The target is an alpha-L-fucosidase C-terminal domain-containing protein from the PVC group, possibly a single domain of it.

Target sequence: MGGRPIRSLVNENLAPYCQEDIRFTVKEGNLYAFVLARPTKDIVIKTLATGGLYEDEIARVSMLGSDERIEWNRSAAGLAIKLPQTLPGQRVVGFEIPAQ

Starting antibody Fv, with heavy (HC) and light (LC) chains each numbered sequentially: VH: DVQLQESGPSLVKPSQTLSLTCSVTGDTLSFFVWSWIRKFPGNRLEYMGYVLINDDTEYNPSLKSRISITRDTSKNQYYLDLNSVTTEDTATYYCANEDLDYWGQGTLVTVSA VL: DIVLTQSPATLSVTPGNSVSLSCRASQSVRSYLHWYQQKSHESPRLLIKAASTRVSGIPSRFSGSGSGTDFTLSINSVETEDFGMYFCQQSKRAILTFGGGTKLEIK

Folding the sequences together gives this model.
Amino acid sequence: MGGRPIRSLVNENLAPYCQEDIRFTVKEGNLYAFVLARPTKDIVIKTLATGGLYEDEIARVSMLGSDERIEWNRSAAGLAIKLPQTLPGQRVVGFEIPAQ
Amino acid sequence: DVQLQESGPSLVKPSQTLSLTCSVTGDTLSFFVWSWIRKFPGNRLEYMGYVLINDDTEYNPSLKSRISITRDTSKNQYYLDLNSVTTEDTATYYCANEDLDYWGQGTLVTVSA
Amino acid sequence: DIVLTQSPATLSVTPGNSVSLSCRASQSVRSYLHWYQQKSHESPRLLIKAASTRVSGIPSRFSGSGSGTDFTLSINSVETEDFGMYFCQQSKRAILTFGGGTKLEIK
């Protein structure tokens, strides 16, 4: 955004992201889930429910940029993550789900 | 030690709203999903629905929007409201956690004129 | 909706003998099938999770097997405390469903 403030380039008619907006990537077999807006409440990732399209077992969930232990549970309702006490960064929060 | 206990009226008249409370004691931070289940006379179990830690809900379609499940985290309680009850809603009502491995003791609710 | 069909509806057994209880799902639930016991005037008690994993504290005479659509709960050498209702339950889909139950009673 060559030298101009990002704010002046934003189309204000675009809907902003909310914490229910999740983007997934896979790198070196690990799953990454990015919450595209800084969460203010507990997170549920419904696409990672048991019995859904993500068939691998989830044994560990960690937050990128933090050593905080993440409290989580996976059920038919989704992958539930309790809001971490300290969030790194300003906007996007990432979770790492290692391959089994 | 986690315990769940249902409370509310044991007798409700047809067309009224059945309202129940589940109180959770012990390690209340361990729960992620807050469920209601009922058992009819004749031993049929029905999963009624749930509320999640983000307050999202999912309800059994058989209850046709008569159901509401809510929670109050400051009281460690969650609630069942079932509107427009009939005698067919007579059952023992249970609250339970996400894996259905912790259940309350159950409360019998009779719907009768 | 995933329908779970349990058979038989009632199973009469002499203590000391072994039994098998059947649960069949209308579509695959993979391993997301669980077994409960409910005695009179008690809440359901989880016995087996994920088709075959015995819950801590459950006697070894209980075992579960199967995957996909066909599941079995086996009780070796039934004891008098085992009489009551047995339910299967699926957690493949978010609205959980239960089987109709099998009543285990003394012959």

Every structure here is computed, and every verdict on binding comes from a predicted interface score rather than a measurement.

We begin with HC L29S/LC R93E, which is inferior by the score to the starting design. HC Leu29, in CDR-H1, makes a backbone hydrogen bond to the target's Lys82, while LC Arg93, in CDR-L3, only grazes the target's Gly51 and Ala76. The variant has no reliable predicted pose, so we have no new contacts to read. Either the smaller side chain or the charge reversal could be responsible. The starting design remains the incumbent, our best so far.

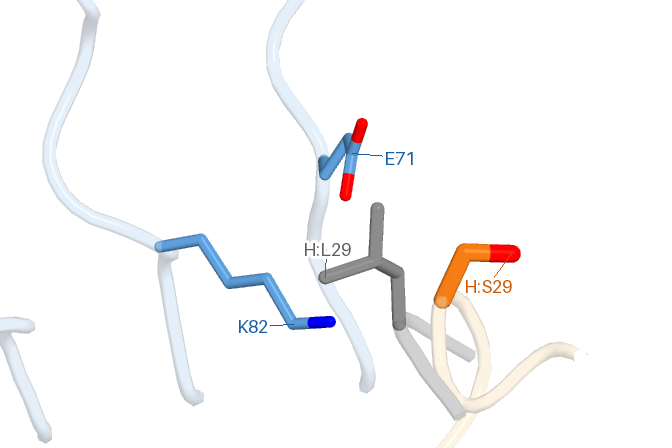
HC L29S beside the target's Glu71 and Lys82, with the old side chain in gray, the new one in orange and target residues in blue. Each close-up shows one of several predicted models, with close polar atoms joined by dashes; the description keeps to bonds found in a majority of the models.

Round two tries HC L52I, and the result is far inferior by the score. HC Leu52, in CDR-H2, rests against the target's Val44 and Ala77. Isoleucine is just as large and just as hydrophobic, yet the model can no longer place the antibody with confidence. Isoleucine branches closer to the backbone, so we can infer that shape matters on this small nonpolar patch.

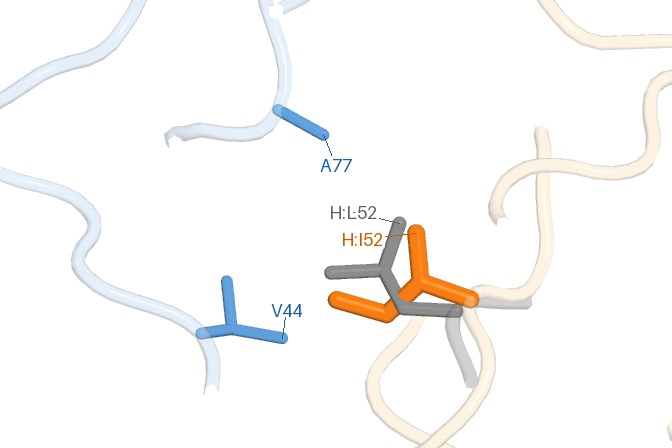
HC L52I with the target's Val44 and Ala77.

Next comes HC L29G/E58D, which is superior by the score and becomes the incumbent. HC Gly29 keeps the hydrogen bond to the target's Lys82, since a backbone bond needs no side chain. HC position 58, in CDR-H2, has no stable contact with the target as either glutamate or aspartate. The contacts don't explain the gain, and we carry both swaps forward without crediting either alone.

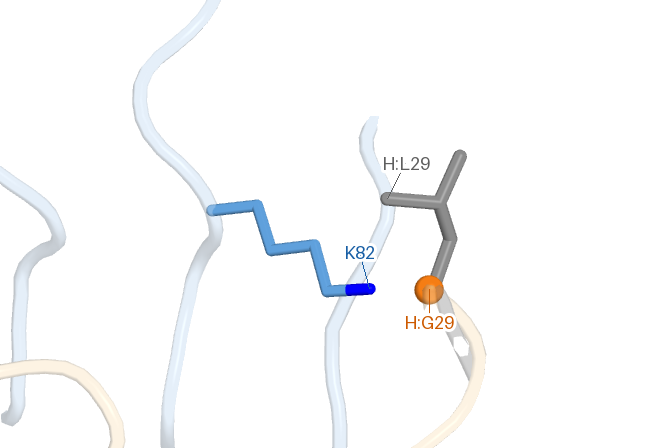
HC L29G with the target's Lys82.

With HC G29I/E98D, we get a design far inferior to that incumbent by the score. Before the swaps, HC Gly29 bonds to the target's Lys82, and HC Glu98, in CDR-H3, lies against the target's Asn73. Afterward, the pose is uncertain. A branched residue may constrain CDR-H1, or the shorter acid may fall short of its partner, but this round cannot separate the two.

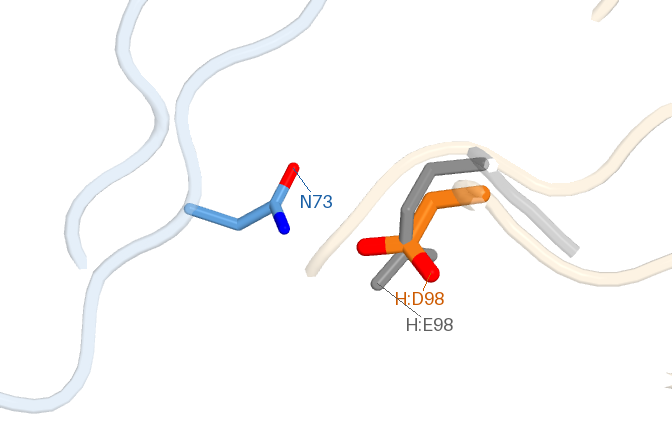
HC E98D near the target's Asn73, with the variant laid onto the earlier design's pose.

Round five is HC F31W, far inferior by the score. HC Phe31, in CDR-H1, merely brushes the target's Lys82, yet with tryptophan no dependable pose emerges. So slight a contact doesn't account for that. Perhaps the phenylalanine supports its own loop in a way the larger ring cannot.

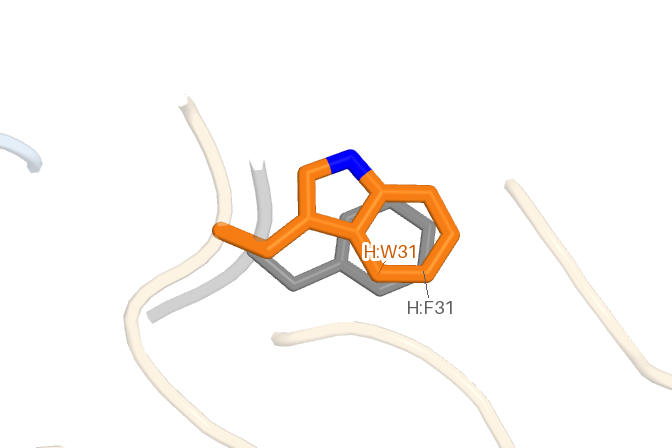
HC F31W, with no target residue close enough to be drawn.

Two residues along, HC V33P also comes out far inferior by the score. HC Val33 has only a glancing contact with the target's Ser75, and the proline variant cannot be placed reliably. Proline restricts the backbone and removes an amide hydrogen. That may disturb the neighboring HC Phe32, which lies across the target's Glu71, Trp72, Asn73, Ala80 and Lys82.

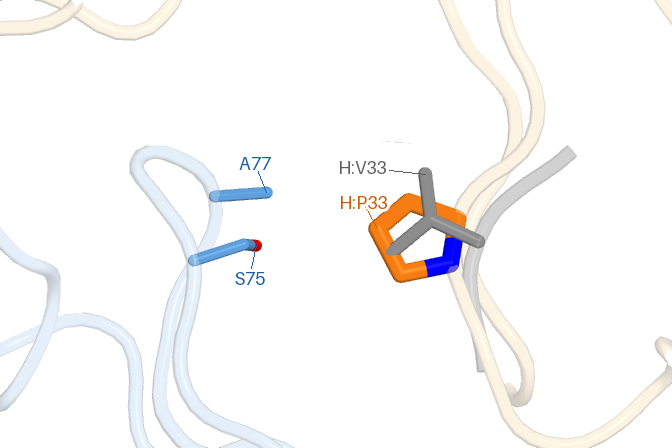
HC V33P with the target's Ser75 and Ala77.

Round seven pairs HC Y50W/LC S91T, and by the score it is far inferior. HC Tyr50, in CDR-H2, sits against the target's Ala77, and LC Ser91, in CDR-L3, lightly touches the target's Thr50 and Ala76. The variant yields no trustworthy pose. Both swaps add bulk near the same target loop, so crowding is a reasonable guess, though we cannot assign it to either one.

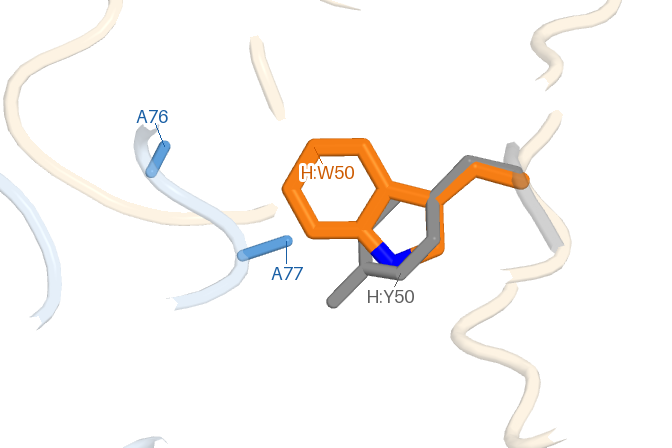
HC Y50W with the target's Ala76 and Ala77.

Now take HC Y50H, which is far superior by the score and takes over as incumbent. Histidine leans on the target's Ala77 just as tyrosine does, and the contacts change elsewhere. HC Asp58, carried since round three, now forms a salt bridge with the target's Lys46, while LC Ala94 gives up its packing against the target's Ala76. A plausible reading is that the smaller ring lets CDR-H2 settle differently, bringing a second acid within reach of the lysine that HC Asp56 already engages.

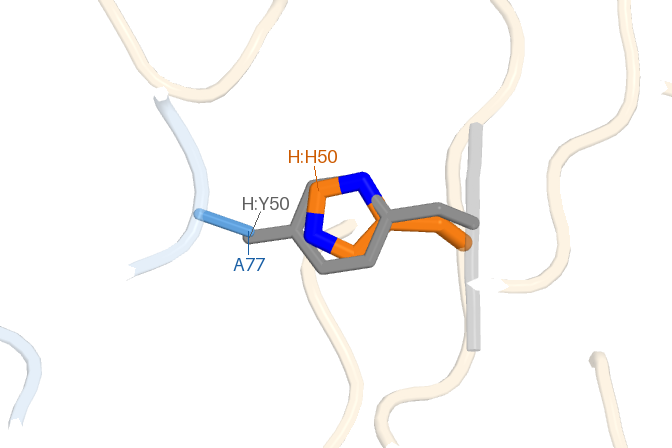
HC Y50H with the target's Ala77.

In round nine, LC S91E is far inferior by the score. The serine skims the target's Thr50 and Ala76, and glutamate adds only a faint touch on the target's Ser75. Meanwhile, HC His50 loses its packing on the target's Ala77, and LC Lys92 loses a hydrogen bond to the backbone of the target's Gly51. None of the glutamate's target neighbors offers a positive charge, so a longer, charged side chain probably pushes this part of the interface out of place.

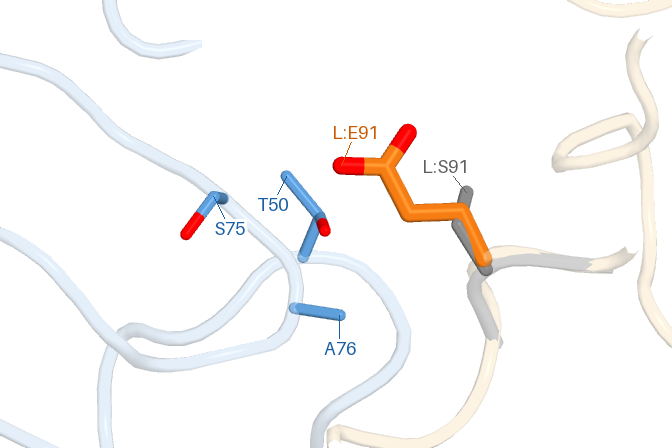
LC S91E with the target's Thr50, Ser75 and Ala76.

The pair HC D56E/LC R93N is about level with the incumbent by the score. HC Glu56 preserves the aspartate's salt bridge to the target's Lys46, but it also comes near the like charge of the target's Glu20. LC Asn93 grazes the target's Ala76, as the arginine does. The longer acid seems to offer nothing extra, although the two swaps could mask each other. We keep the incumbent.

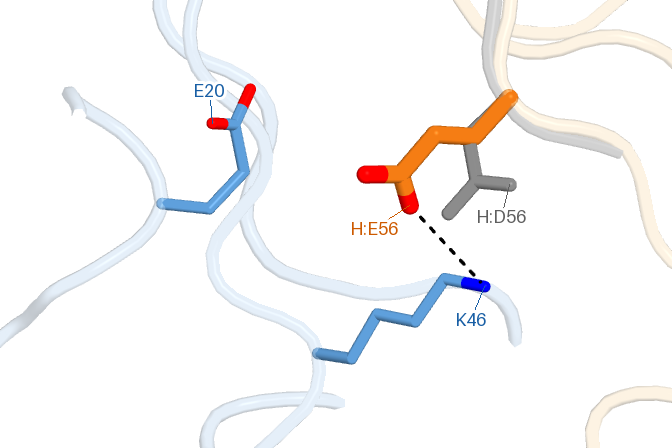
HC D56E with the target's Glu20 and Lys46.

Round eleven brings LC R30S, inferior by the score. LC Arg30, in CDR-L1, both packs against the target's Glu55 and forms a salt bridge with it. Serine makes no lasting contact with the target at all. It has neither the reach nor the charge, which likely explains the drop.

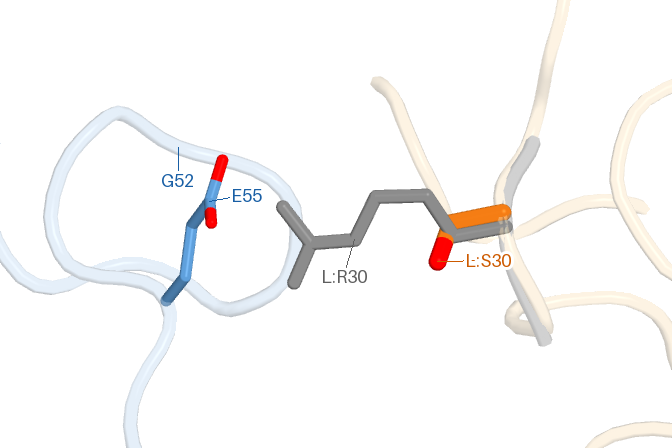
LC R30S with the target's Gly52 and Glu55.

We turn to LC L96M, which proves superior by the score and is our new incumbent. At this CDR-L3 position, leucine and methionine both make only marginal contact with the target's Ala76. The difference appears on the other chain, where HC Val33 now packs against the target's Ala77. Methionine is unbranched and flexible, and it may let the two chains close a little more snugly around that loop.

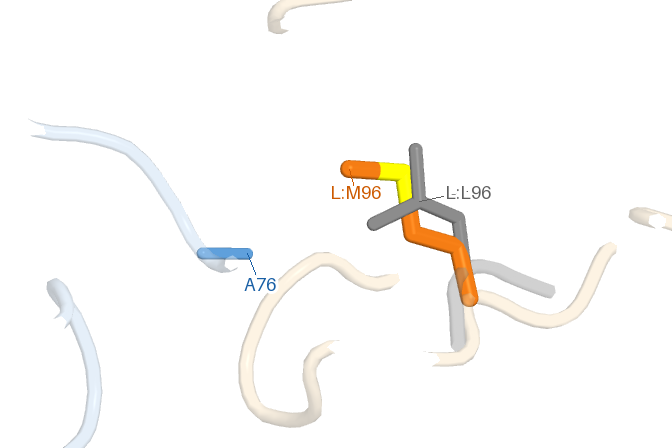
LC L96M with the target's Ala76.

For LC Y32H, the score is essentially unchanged. LC Tyr32, in CDR-L1, covers the target's Thr50 and Gly51. Histidine keeps the packing on that threonine and adds a hydrogen bond to its backbone, as does LC Arg30. But the packing on the glycine goes, and HC Val33 comes off the target's Ala77. New polar bonds appear to offset lost packing, and the tyrosine stays.

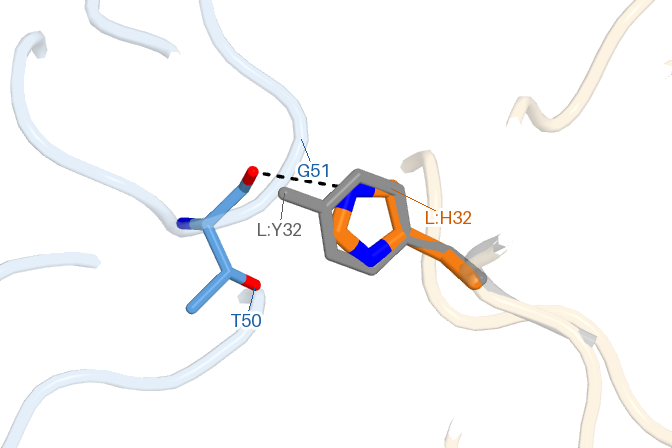
LC Y32H with the target's Thr50 and Gly51.

Round fourteen, LC K92H, is inferior by the score. LC Lys92, in CDR-L3, lies against the target's Gly51 and hydrogen-bonds to its backbone. Histidine retains the packing but loses the bond. The likely lesson is that this exposed backbone suits a long, flexible donor better than a short, rigid ring.

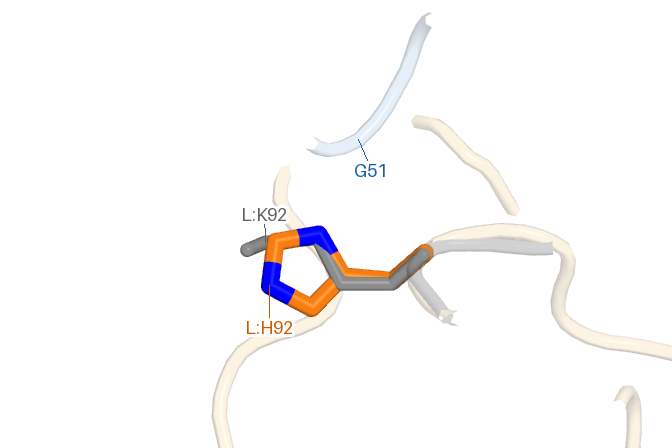
LC K92H with the target's Gly51.

Then we have HC F32Y/N54F, far inferior by the score. HC Phe32 spreads over the target's strand from Glu71 to Asn73 and onto Ala80 and Lys82, while HC Asn54, in CDR-H2, rests on the target's Val44. With both swapped, the predicted pose becomes unreliable. There may be no room for the added hydroxyl, or for a ring in place of the small amide, and we cannot tell which.

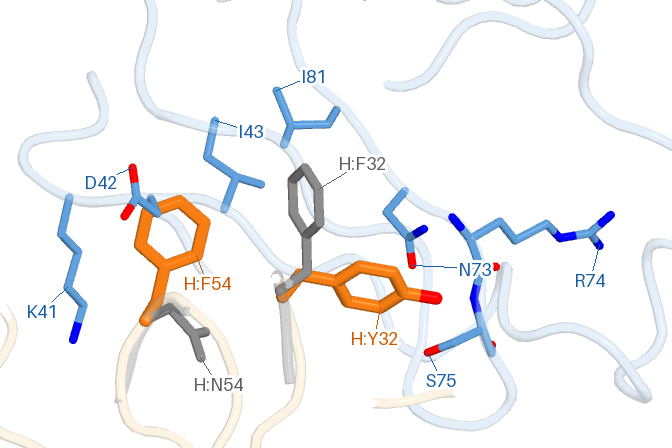
HC F32Y/N54F laid onto the earlier design's pose, with target residues including Asp42, Ile43, Asn73 and Ser75.

The score also finds HC G29S/F32L far inferior. In the incumbent, HC Gly29 bonds to the target's Lys82, and HC Phe32 makes the broad contact we just saw. The variant has no well-defined pose. Leucine lacks the flat aromatic face, which could matter on that strand. But serine at HC position 29 also appears in the inferior design of round one, so we cannot blame the leucine alone.

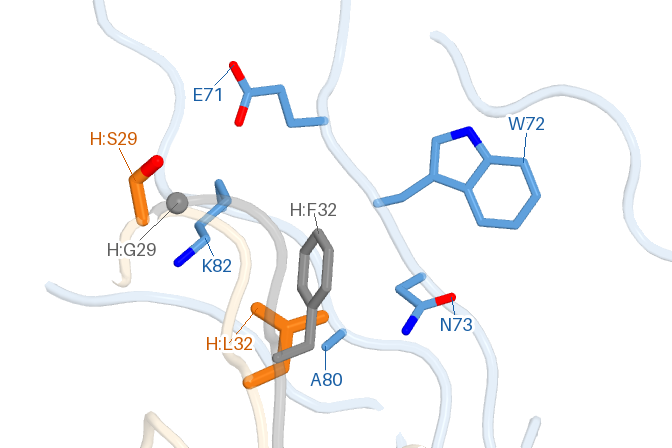
HC G29S/F32L with the target's Glu71, Trp72, Asn73, Ala80 and Lys82.

Round seventeen tries LC R93K, which is roughly equal to the incumbent by the score. Lysine, like arginine, only brushes the target's Ala76. Elsewhere, HC Val33 loses its packing on the target's Ala77, and LC Arg30 loses its salt bridge to the target's Glu55. The contacts don't explain why those losses cost so little, and they caution us against resting too much on any one interaction. The arginine stays.

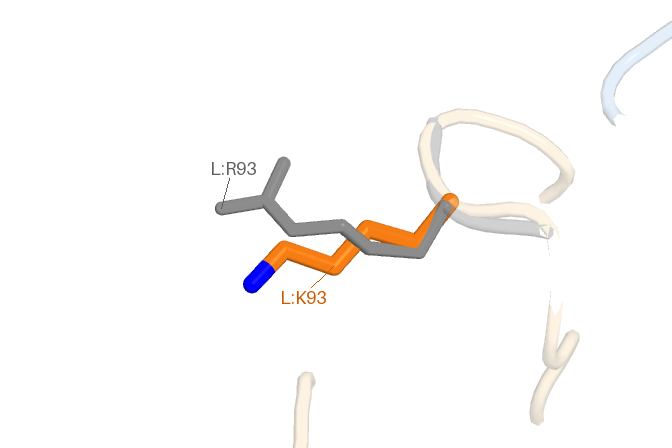
LC R93K, with no target residue near enough to be drawn.

The best design overall is therefore the incumbent from round twelve, carrying HC L29G/Y50H/E58D and LC L96M. It is far superior to the starting design by the score, and its interface is predicted with confidence.

Final sequence: VH: DVQLQESGPSLVKPSQTLSLTCSVTGDTGSFFVWSWIRKFPGNRLEYMGHVLINDDTDYNPSLKSRISITRDTSKNQYYLDLNSVTTEDTATYYCANEDLDYWGQGTLVTVSA VL: DIVLTQSPATLSVTPGNSVSLSCRASQSVRSYLHWYQQKSHESPRLLIKAASTRVSGIPSRFSGSGSGTDFTLSINSVETEDFGMYFCQQSKRAIMTFGGGTKLEIK

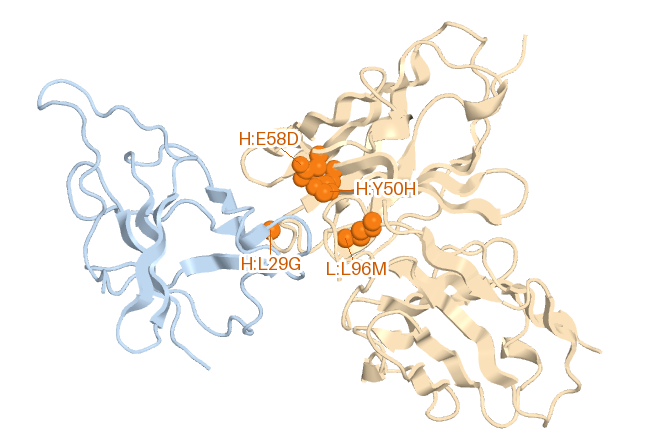
The whole final complex, with the target in pale blue, the binder in pale orange and the side chains that differ from the start as orange spheres.

So what does this target want from a binder? The predictions favor a close fit around its Ala77, supplied by HC Val33, a compact histidine at HC 50, and a leucine at HC 52 that also covers the target's Val44. Flexible methionine at LC 96 seems to help indirectly. They favor keeping HC Phe32 across the target's Glu71 to Asn73, with HC Glu98 alongside, although both were only ever changed in pairs. HC Gly29 suffices for the backbone bond to the target's Lys82, and HC Ile53 and Asn54 complete the packing on the target's Asp42, Lys82 and Val44.

Around that core, the predictions favor acids at HC 56 and 58 facing the target's Lys46, and a long, basic side chain at LC 30 facing its Glu55. The target's Thr50 and Gly51 suit a ring at LC 32, either tyrosine or histidine, and a long hydrogen-bond donor at LC 92. LC 93 appears more forgiving.

The swaps to avoid, on these predictions, are tryptophan at HC 31, proline at HC 33, isoleucine at HC 52, serine at LC 30, glutamate at LC 91 and histidine at LC 92. Several of those positions hardly touch the target, so a light contact is no guarantee that a residue is free to change.